Student: The target is the plasmid maintenance system killer protein from Corynebacterium.
Target sequence: MTRAYRRKIQILAAARDEQDLRRVKSLHLERLQGNRSGTSSIRITKQFRLVIRFETGEDGRIAVVIELVDYH
Starting nanobody, the binder: QVQLQESGGGLVQPGGSLRLSCAASGDISSFMVMGWYRQSPGKQRELVATIFDTGFTNHVYSVKGRFTISRENAKNAWYLQMNSLKPEDTGVYYCHAFSFSGEKSWGQGTQVTVSS

Backbone model:
Amino acid sequence: MTRAYRRKIQILAAARDEQDLRRVKSLHLERLQGNRSGTSSIRITKQFRLVIRFETGEDGRIAVVIELVDYH
Amino acid sequence: QVQLQESGGGLVQPGGSLRLSCAASGDISSFMVMGWYRQSPGKQRELVATIFDTGFTNHVYSVKGRFTISRENAKNAWYLQMNSLKPEDTGVYYCHAFSFSGEKSWGQGTQVTVSS
């Protein structure tokens, strides 16, 4: 049950851009609109999504989690 | 429902350090995600840092390199080490957890004030 969620977290930790996440269909990546423009969401479990943004750091681009969202 | 209690807030000068603690009333190995949020005056609550049960940590860019989230499963607690504090870090800090069962828990908040 939790093995899929943990695999998704590993994918997130290694991602260098949005396309790395978009290639993984089970993440259901969606770009967000409105006041959340410039961010995307990914599904970690049926109930739980992360809002993320890619930022440029010293080691290149990394995914930064900016919000934890419950989707009953 | 597991109860969460923050401690370690206070008044500190710019450049100073604080260590926040979140104590859980139950076994934190049941948590999928543990984290810290903050709310500055006149603003909405925002995520500051997250630690997943896998050990992966994530910090928002404004605190990266200055704040570090960590956990101690044996003590049923997680922490936010806050270094190089700035006036912009002022706010109420809340710990938060999301369990594998889908339940969410929030602490009551601890005030952090960074002022000269």
């Amino acid at each position: 049950m939790t093995r899929a969620y943990r695999r998704k977290i590993q994918i997130l930790a290694a991602a260098r851009d949005e396309q790395d996440l978009r290639r993984v269909k089970s993440l259901h990546l969606e770009r967000l609109q409105g006041n959340r423009s410039g961010t995307s969401s990914i599904r970690i479990t049926k109930q739980f999504r992360l809002v993320i943004r890619f930022e440029t750091g010293e080691d290149g681009r990394i995914a930064v989690v900016i919000e934890l969202v419950d989707y009953h | 429902q597991v109860q969460l209690q923050e401690s370690g807030g206070g008044l500190v000068q710019p450049g100073g350090s604080l260590r926040l603690s979140c104590a859980a009333s139950g076994d934190i190995s049941s948590f999928m995600v543990m984290g810290w949020y903050r709310q500055s005056p006149g603003k909405q609550r925002e995520l500051v840092a997250t630690i997943f049960d896998t050990g992966f940590t994530n910090h928002v860019y404004s605190v990266k390199g200055r704040f570090t989230i960590s956990r101690e499963n044996a003590k049923n607690a997680w922490y936010l080490q806050m270094n190089s504090l700035k006036p912009e870090d002022t706010g109420v800090y809340y710990c938060h957890a999301f369990s594998f069962s889908g339940e969410k828990s929030w602490g009551q908040g601890t005030q952090v004030t960074v002022s000269s």
All structures and binding outcomes here are computed, not measured in a lab, and residues are numbered straight along each chain. First, T54S, in the binder's CDR2: would it tighten or loosen the grip on the target?

Tutor: Loosen it, according to the prediction, so the starting design stays the reference. T54 rests against the target's helix residues R6 and I9, and S54 hardly reaches either. Nearby, the binder's F56 also loses touch with the target's L12. Serine lacks threonine's methyl group, which probably accounts for the weaker packing.

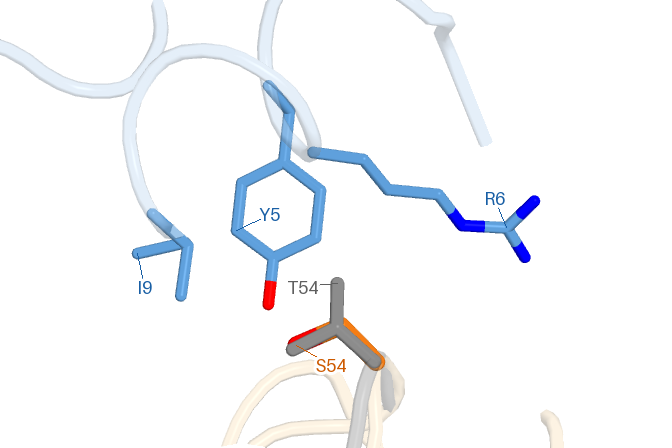
Close-up of T54S with the target's Y5, R6 and I9; the old side chain is gray, the new one orange and the target's residues blue. The close-ups each come from a single predicted structure, whose polar contacts are dashed; a bond that most other predictions lack is treated as absent in the text.

Student: Next is T50Y, also in CDR2. Is this mutant worse at binding than the reference?

Tutor: Yes, it is predicted to be worse, and the reference is unchanged. T50 only skirts the target's L68, whereas Y50 lies against V65. But the modelled pose shifts: the binder's V33 leaves L68, and its L47 leaves V65 and I66. The likely reason is size, with a bulky ring gaining its own contact at the expense of its neighbors'.

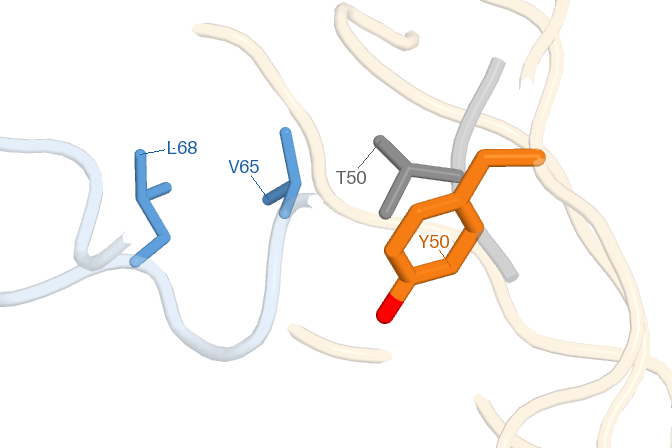
Close-up of T50Y with the target's V65 and L68.

Student: Take M32E+T54N, one mutation in CDR1 and one in CDR2. Does the pair help or hurt?

Tutor: It hurts badly in the prediction, and the reference stays put. M32 sits among the target's Y5, T45 and F48, and its backbone hydrogen-bonds to Y5. T54 has the R6 and I9 contacts we just saw. With both changed, the model gives no reliable pose, so there are no new contacts to read. A negative charge in M32's largely greasy surroundings is a plausible problem, but the pair can't tell us how much each mutation contributes.

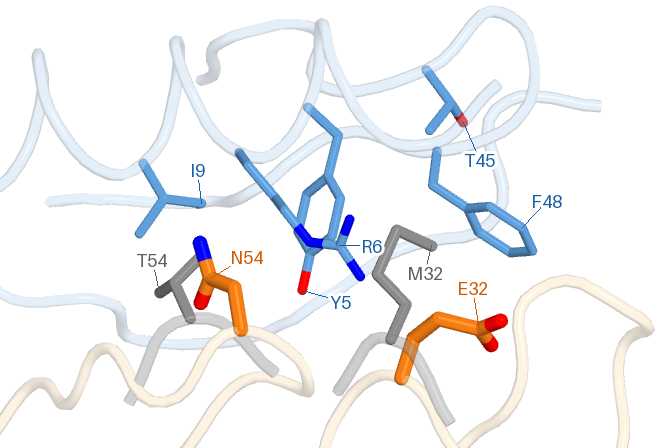
Close-up of M32E+T54N with the target's Y5, R6, I9, T45 and F48.

Student: If you tried H59L in the binder's CDR2, what outcome for binding would you anticipate?

Tutor: Essentially no change is predicted, and the mutation isn't carried forward. H59 is at the margin of the interface, just within reach of the target's V64, and L59 is no closer. With so little contact either way, swapping a polar ring for a greasy chain probably has little to act on.

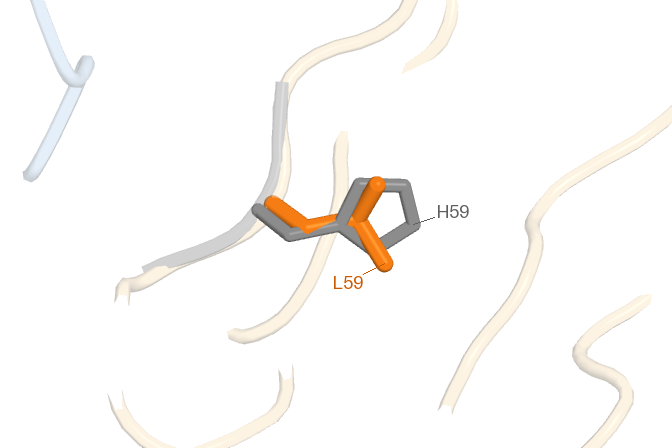
Close-up of H59L, where no target residue is close enough to be drawn.

Student: Now F52M+G102H, in CDR2 and CDR3. Would it tighten or loosen the grip?

Tutor: Loosen it, by the model's estimate, so the reference stands. F52 lies against the target's I9 and L50, and M52 still does. G102 only grazes Q47, while H102 rests on both Q47 and F48. Elsewhere, M32's backbone loses its hydrogen bond to Y5, and K104 no longer packs against D70. Those losses may outweigh the histidine's new contacts, but the blame can't be divided between the two mutations.

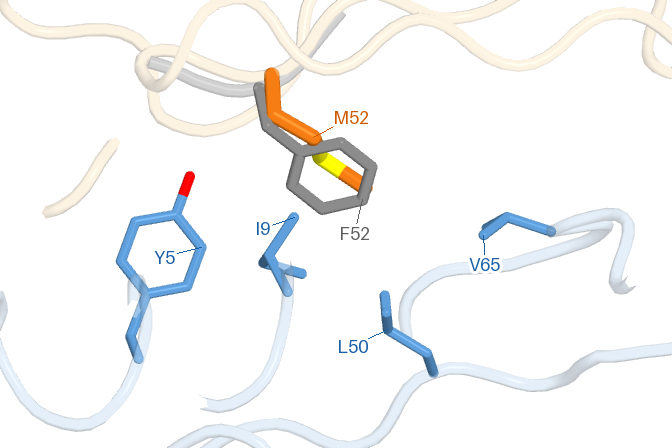
Close-up of F52M, from the F52M+G102H mutant, with the target's Y5, I9, L50 and V65.

Student: What about F98A in CDR3? Is that mutant worse at binding than the reference?

Tutor: No, it's predicted to be better, and it becomes the new reference. F98 stacks against the target's F48, and even the small A98 keeps touching it. Meanwhile G102's backbone gains a hydrogen bond to Q47, and K104 now lies against F48. V33 does lose L68. Perhaps the smaller side chain lets the rest of CDR3 settle closer.

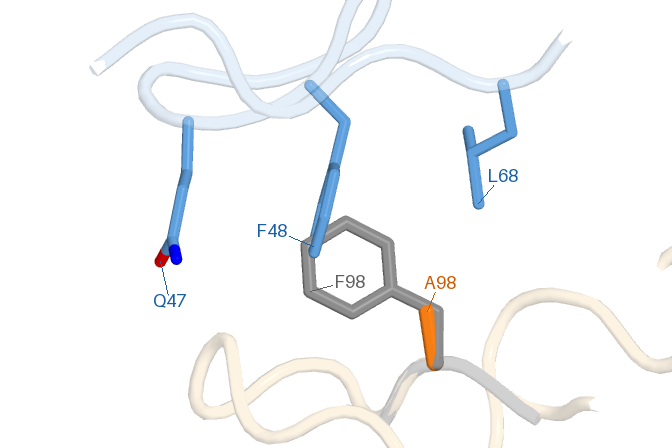
Close-up of F98A with the target's Q47, F48 and L68.

Student: On that new reference, does F52L help or hurt?

Tutor: It hurts, in the prediction, and F98A alone remains the reference. L52 keeps the target's I9 but loses L50. The surroundings rearrange too: Y37 gains a hydrogen bond to the backbone of I66, yet M32's backbone loses its bond to Y5. Leucine is greasy but has no aromatic ring, and that flat surface may be what this spot misses.

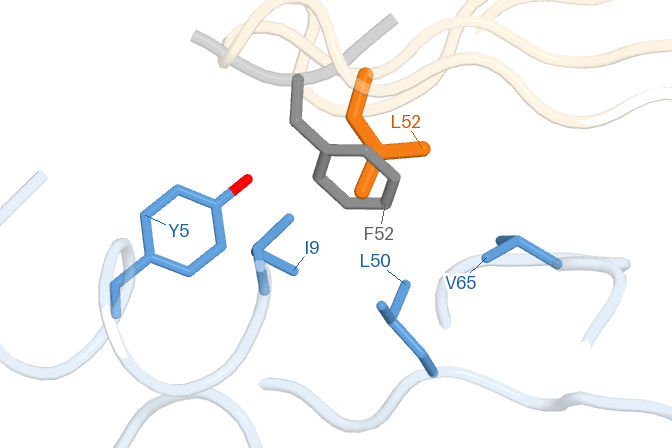
Close-up of F52L with the target's Y5, I9, L50 and V65.

Student: If you tried N58S, again in CDR2, what would you anticipate for binding?

Tutor: An improvement is predicted, and N58S joins the reference. N58's side chain hydrogen-bonds to the backbone of the target's A63 and V65 and lies along V64 and V65. S58 keeps only the V65 interactions. The binder's F52 gains contact with V65, while Y61 lets go of E55. On paper that is no clear gain, so the contacts don't fully explain the result. A smaller polar side chain may simply fit better here.

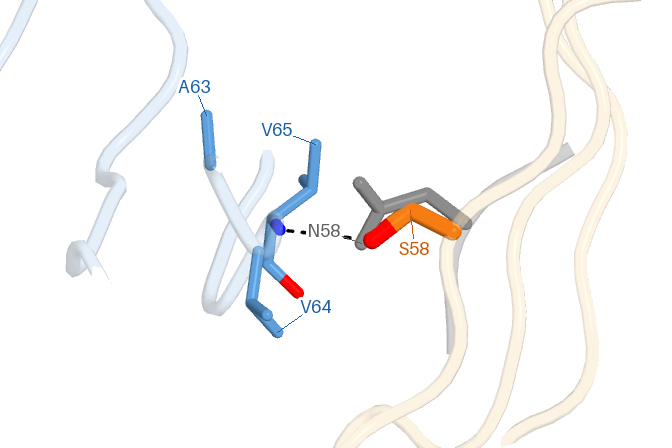
Close-up of N58S with the target's A63, V64 and V65.

Student: Then G102L in CDR3: tighter or looser?

Tutor: Looser, as predicted, so the reference keeps its glycine. G102's backbone hydrogen-bonds to the target's Q47. L102 lies against Q47 and F48 instead, and that bond is gone. L47 and F52 pick up contacts with E67 and Y5, apparently without making up for it. The larger side chain probably disturbs a close backbone approach.

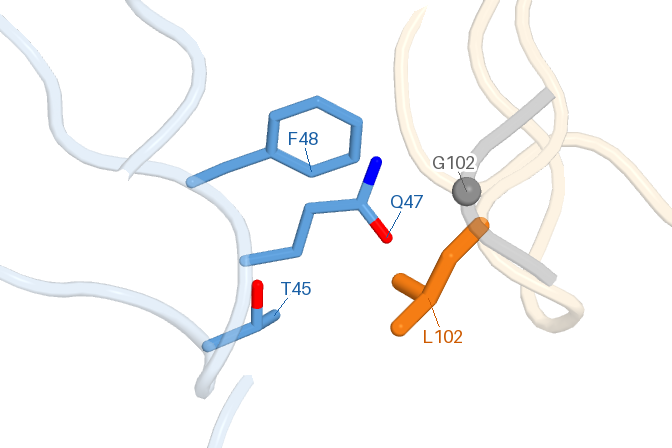
Close-up of G102L with the target's T45, Q47 and F48.

Student: T54D puts a negative charge near the target's R6. Is it worse at binding than the reference?

Tutor: Yes, worse, the model expects, and T54 stays. D54 makes only marginal contact with R6, I9 and Q10, and its neighbor D53 loses a hydrogen bond to Y5. Like serine, aspartate lacks threonine's methyl group, and the opposite charge on R6 doesn't seem to compensate.

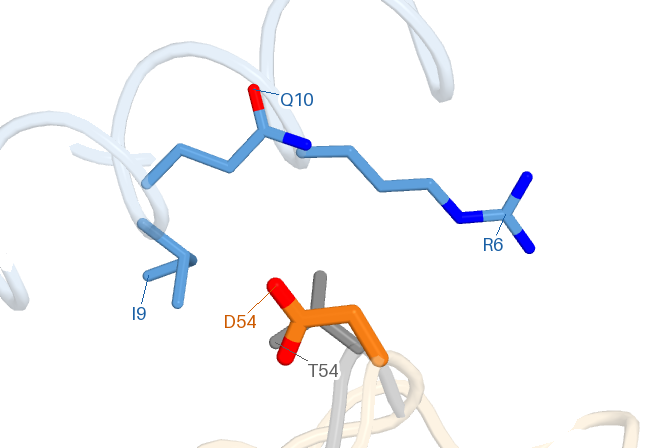
Close-up of T54D with the target's R6, I9 and Q10.

Student: Does F100V, in CDR3, help or hurt?

Tutor: Neither, by the prediction, and F100 is kept. F100 rests on the target's T2 and Y5, and V100 still covers Y5. That remaining greasy contact may be enough to hold binding level.

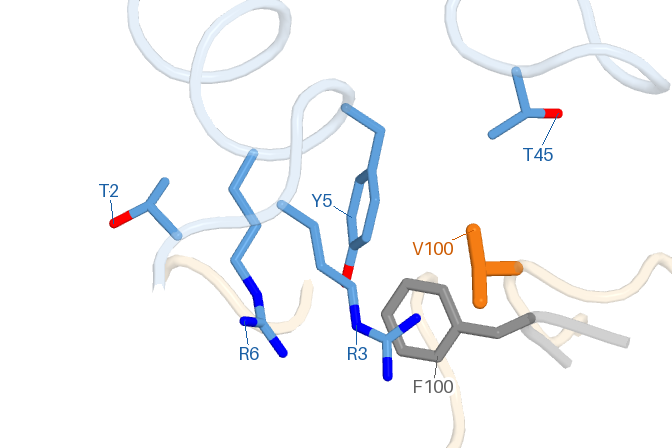
Close-up of F100V with the target's T2, R3, Y5, R6 and T45.

Student: If you tried T50F+F52K, both in CDR2, what outcome would you anticipate?

Tutor: A steep decline is predicted, so the reference is unchanged. T50 is only on the fringe of V65, but F52 nestles against the target's I9, L50 and V65. The mutant gets no trustworthy pose. Lysine's charge is a poor match for that greasy patch, which may be much of the trouble, though T50F could contribute as well.

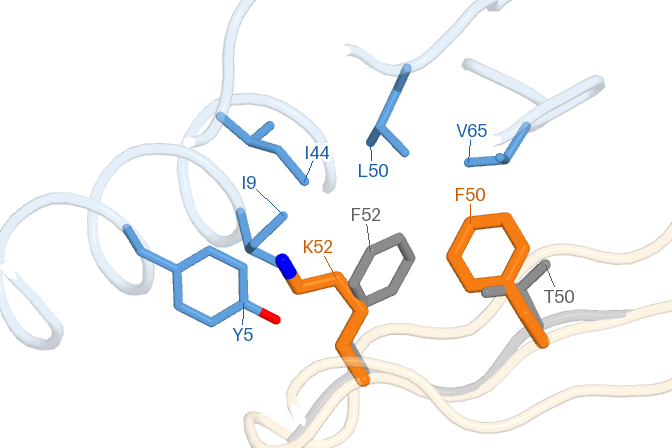
Close-up of T50F+F52K, laid onto the earlier design's pose, with the target's Y5, I9, I44, L50 and V65.

Student: Would S101D, in CDR3, tighten or loosen the grip?

Tutor: Neither, likely, so it isn't carried forward. Both S101 and D101 come only marginally near the target's Q47. The added charge seems to have no close partner or opponent there.

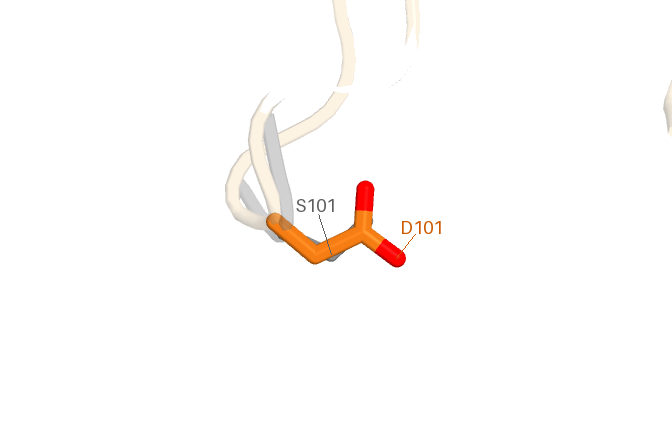
Close-up of S101D, where no target residue is close enough to be drawn.

Student: K104Q removes a positive charge from CDR3. Is that mutant worse at binding than the reference?

Tutor: No, the prediction has it better, and Q104 enters the reference. K104 packs on the target's F48 and D70 and forms a salt bridge with D70. Q104 still lies on F48 and replaces the salt bridge with a hydrogen bond. One possible reason is that a neutral side chain gives up less favorable contact with water when it settles against F48.

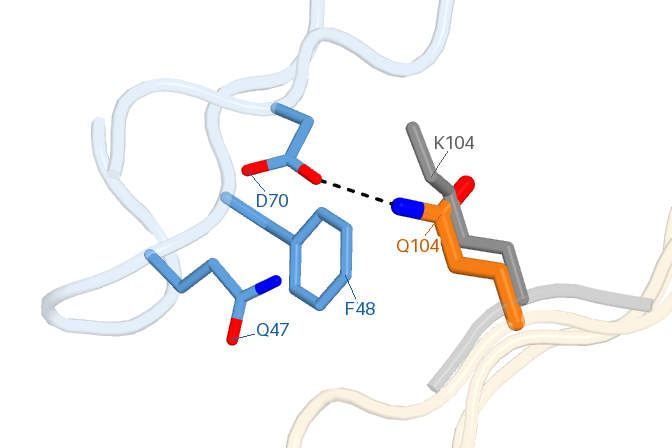
Close-up of K104Q with the target's Q47, F48 and D70.

Student: Next, D53N+S101D, in CDR2 and CDR3. Help or hurt?

Tutor: Help, in the model's estimate, and both mutations join the reference. D53 has a salt bridge with the target's R6 and a hydrogen bond to Y5. N53 gives up R6, lies against M1 and Y5, and bonds to Y5 through its backbone. M32 also reaches I44, and F100 trades T2 for M1. D101 still hardly meets Q47, and S101D alone was about neutral on an earlier reference, so D53N probably matters more. An uncharged side chain may sit more easily beside M1.

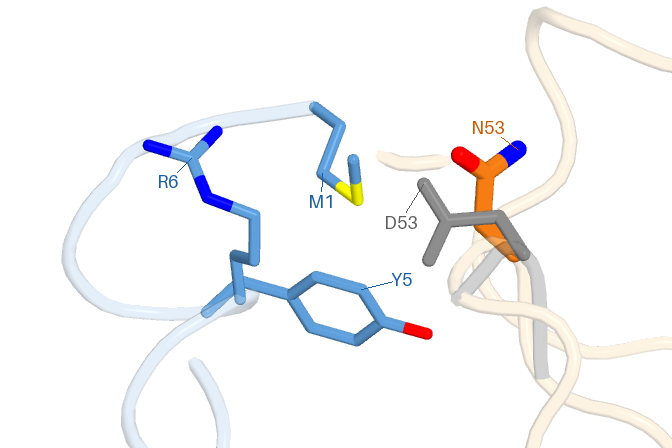
Close-up of D53N, from the D53N+S101D mutant, with the target's M1, Y5 and R6.

Student: What would you anticipate for S58L+G102Y, in CDR2 and CDR3?

Tutor: A severe decline, by the prediction, and the reference holds. S58 hydrogen-bonds to V65's backbone, and G102's own backbone bonds to Q47. With both replaced, no dependable pose emerges. Leucine can't make S58's side-chain hydrogen bond, and both newcomers are much larger, but the two effects can't be separated.

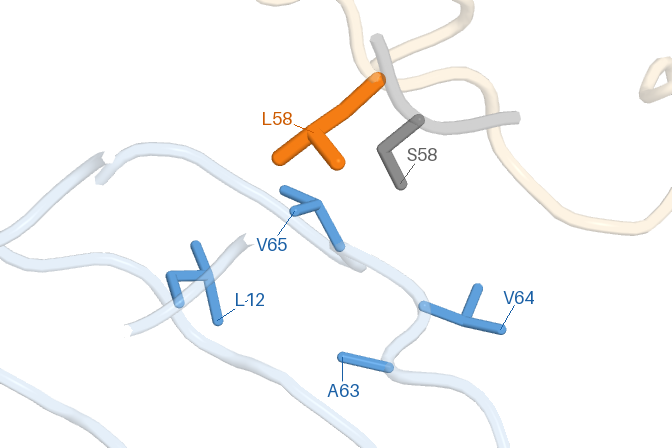
Close-up of S58L, from the S58L+G102Y mutant, with the target's L12, A63, V64 and V65.

Student: Would F100I in CDR3 tighten or loosen the grip?

Tutor: Loosen it, the model suggests, so F100 stays. I100 still touches the target's M1 and Y5, but N53's backbone loses its hydrogen bond to Y5. That loss may be the cost. Since F100V was about neutral on an earlier reference, the lack of a ring isn't a sufficient explanation.

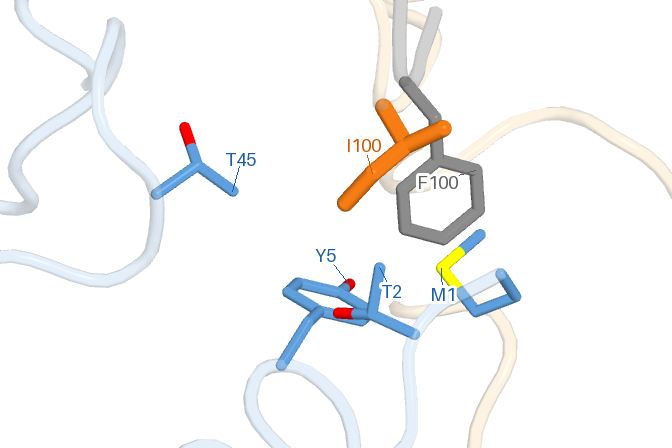
Close-up of F100I with the target's M1, T2, Y5 and T45.

Student: Is F52H+N53R, both in CDR2, worse at binding than the reference?

Tutor: Yes, far worse in the prediction, and neither mutation is kept. F52 covers I9, L50 and V65, while N53 lies by M1 and Y5. The mutant has no pose worth trusting. Histidine is more polar than phenylalanine, and arginine brings a positive charge near the target's R6. Either could hurt, and the pair doesn't say which does.

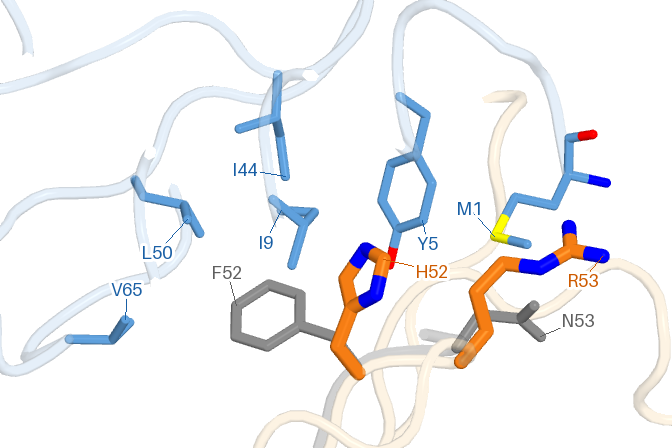
Close-up of F52H+N53R, laid onto the earlier design's pose, with the target's M1, Y5, I9, I44, L50 and V65.

Student: And F56Y in CDR2, does it help or hurt?

Tutor: Neither, as far as the prediction shows, and F56 remains. F56 fits among the target's I9, L12 and A13. Y56 keeps I9 and A13 but not L12, while T54 gains Y5. Tyrosine keeps the aromatic ring, which may be why little changes.

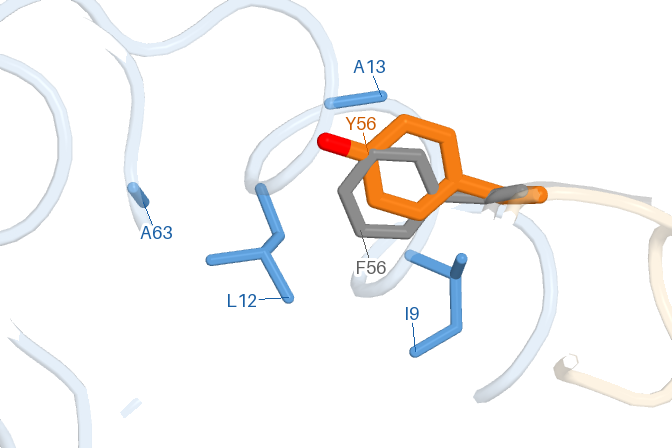
Close-up of F56Y with the target's I9, L12, A13 and A63.

Student: So which design is best overall, and how does it differ from the start?

Tutor: The last reference, carrying D53N, N58S, F98A, S101D and K104Q. It is predicted to bind far better than the starting design.
Final design: QVQLQESGGGLVQPGGSLRLSCAASGDISSFMVMGWYRQSPGKQRELVATIFNTGFTSHVYSVKGRFTISRENAKNAWYLQMNSLKPEDTGVYYCHAASFDGEQSWGQGTQVTVSS

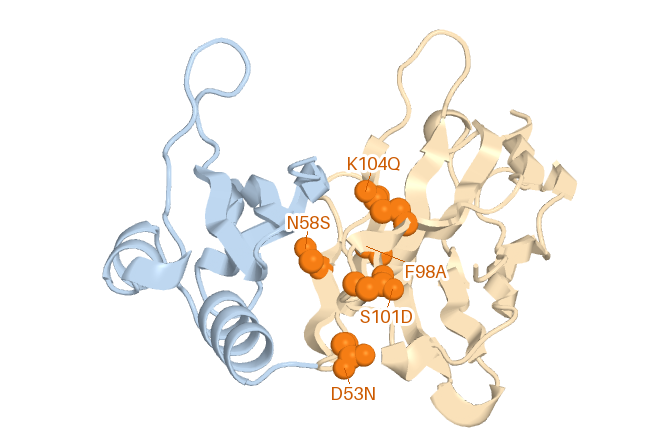
The whole final complex, with the target pale blue, the binder pale orange and the side chains that differ from the start as orange spheres.

Student: What does this target want from a binder, then?

Tutor: The predictions favor a greasy CDR2 core. F52 should stay aromatic against I9, L50 and V65: leucine alone is worse, and the methionine, lysine and histidine mutants all decline, though each has a second mutation. F56 also serves well, with tyrosine about equal. T54 keeps its methyl group by R6 and I9, since serine and aspartate both lose ground. Around them, position 53 favors neutral asparagine over aspartate, position 58 favors small, polar serine, and T50 is best left small.

In CDR3, A98 suits F48 better than a large ring does, G102 should stay glycine for its backbone bond to Q47, and Q104 pairs with D70 without needing a charge. F100 tolerates valine but not isoleucine, on different references, so that lesson is tentative. M32 looks valuable beside Y5, I44 and F48, but it was only changed together with T54.

What to avoid is charge or extra polarity in the greasy patch, and bulk where the backbone comes close. Positions 59 and 101, at the rim, seem to matter little.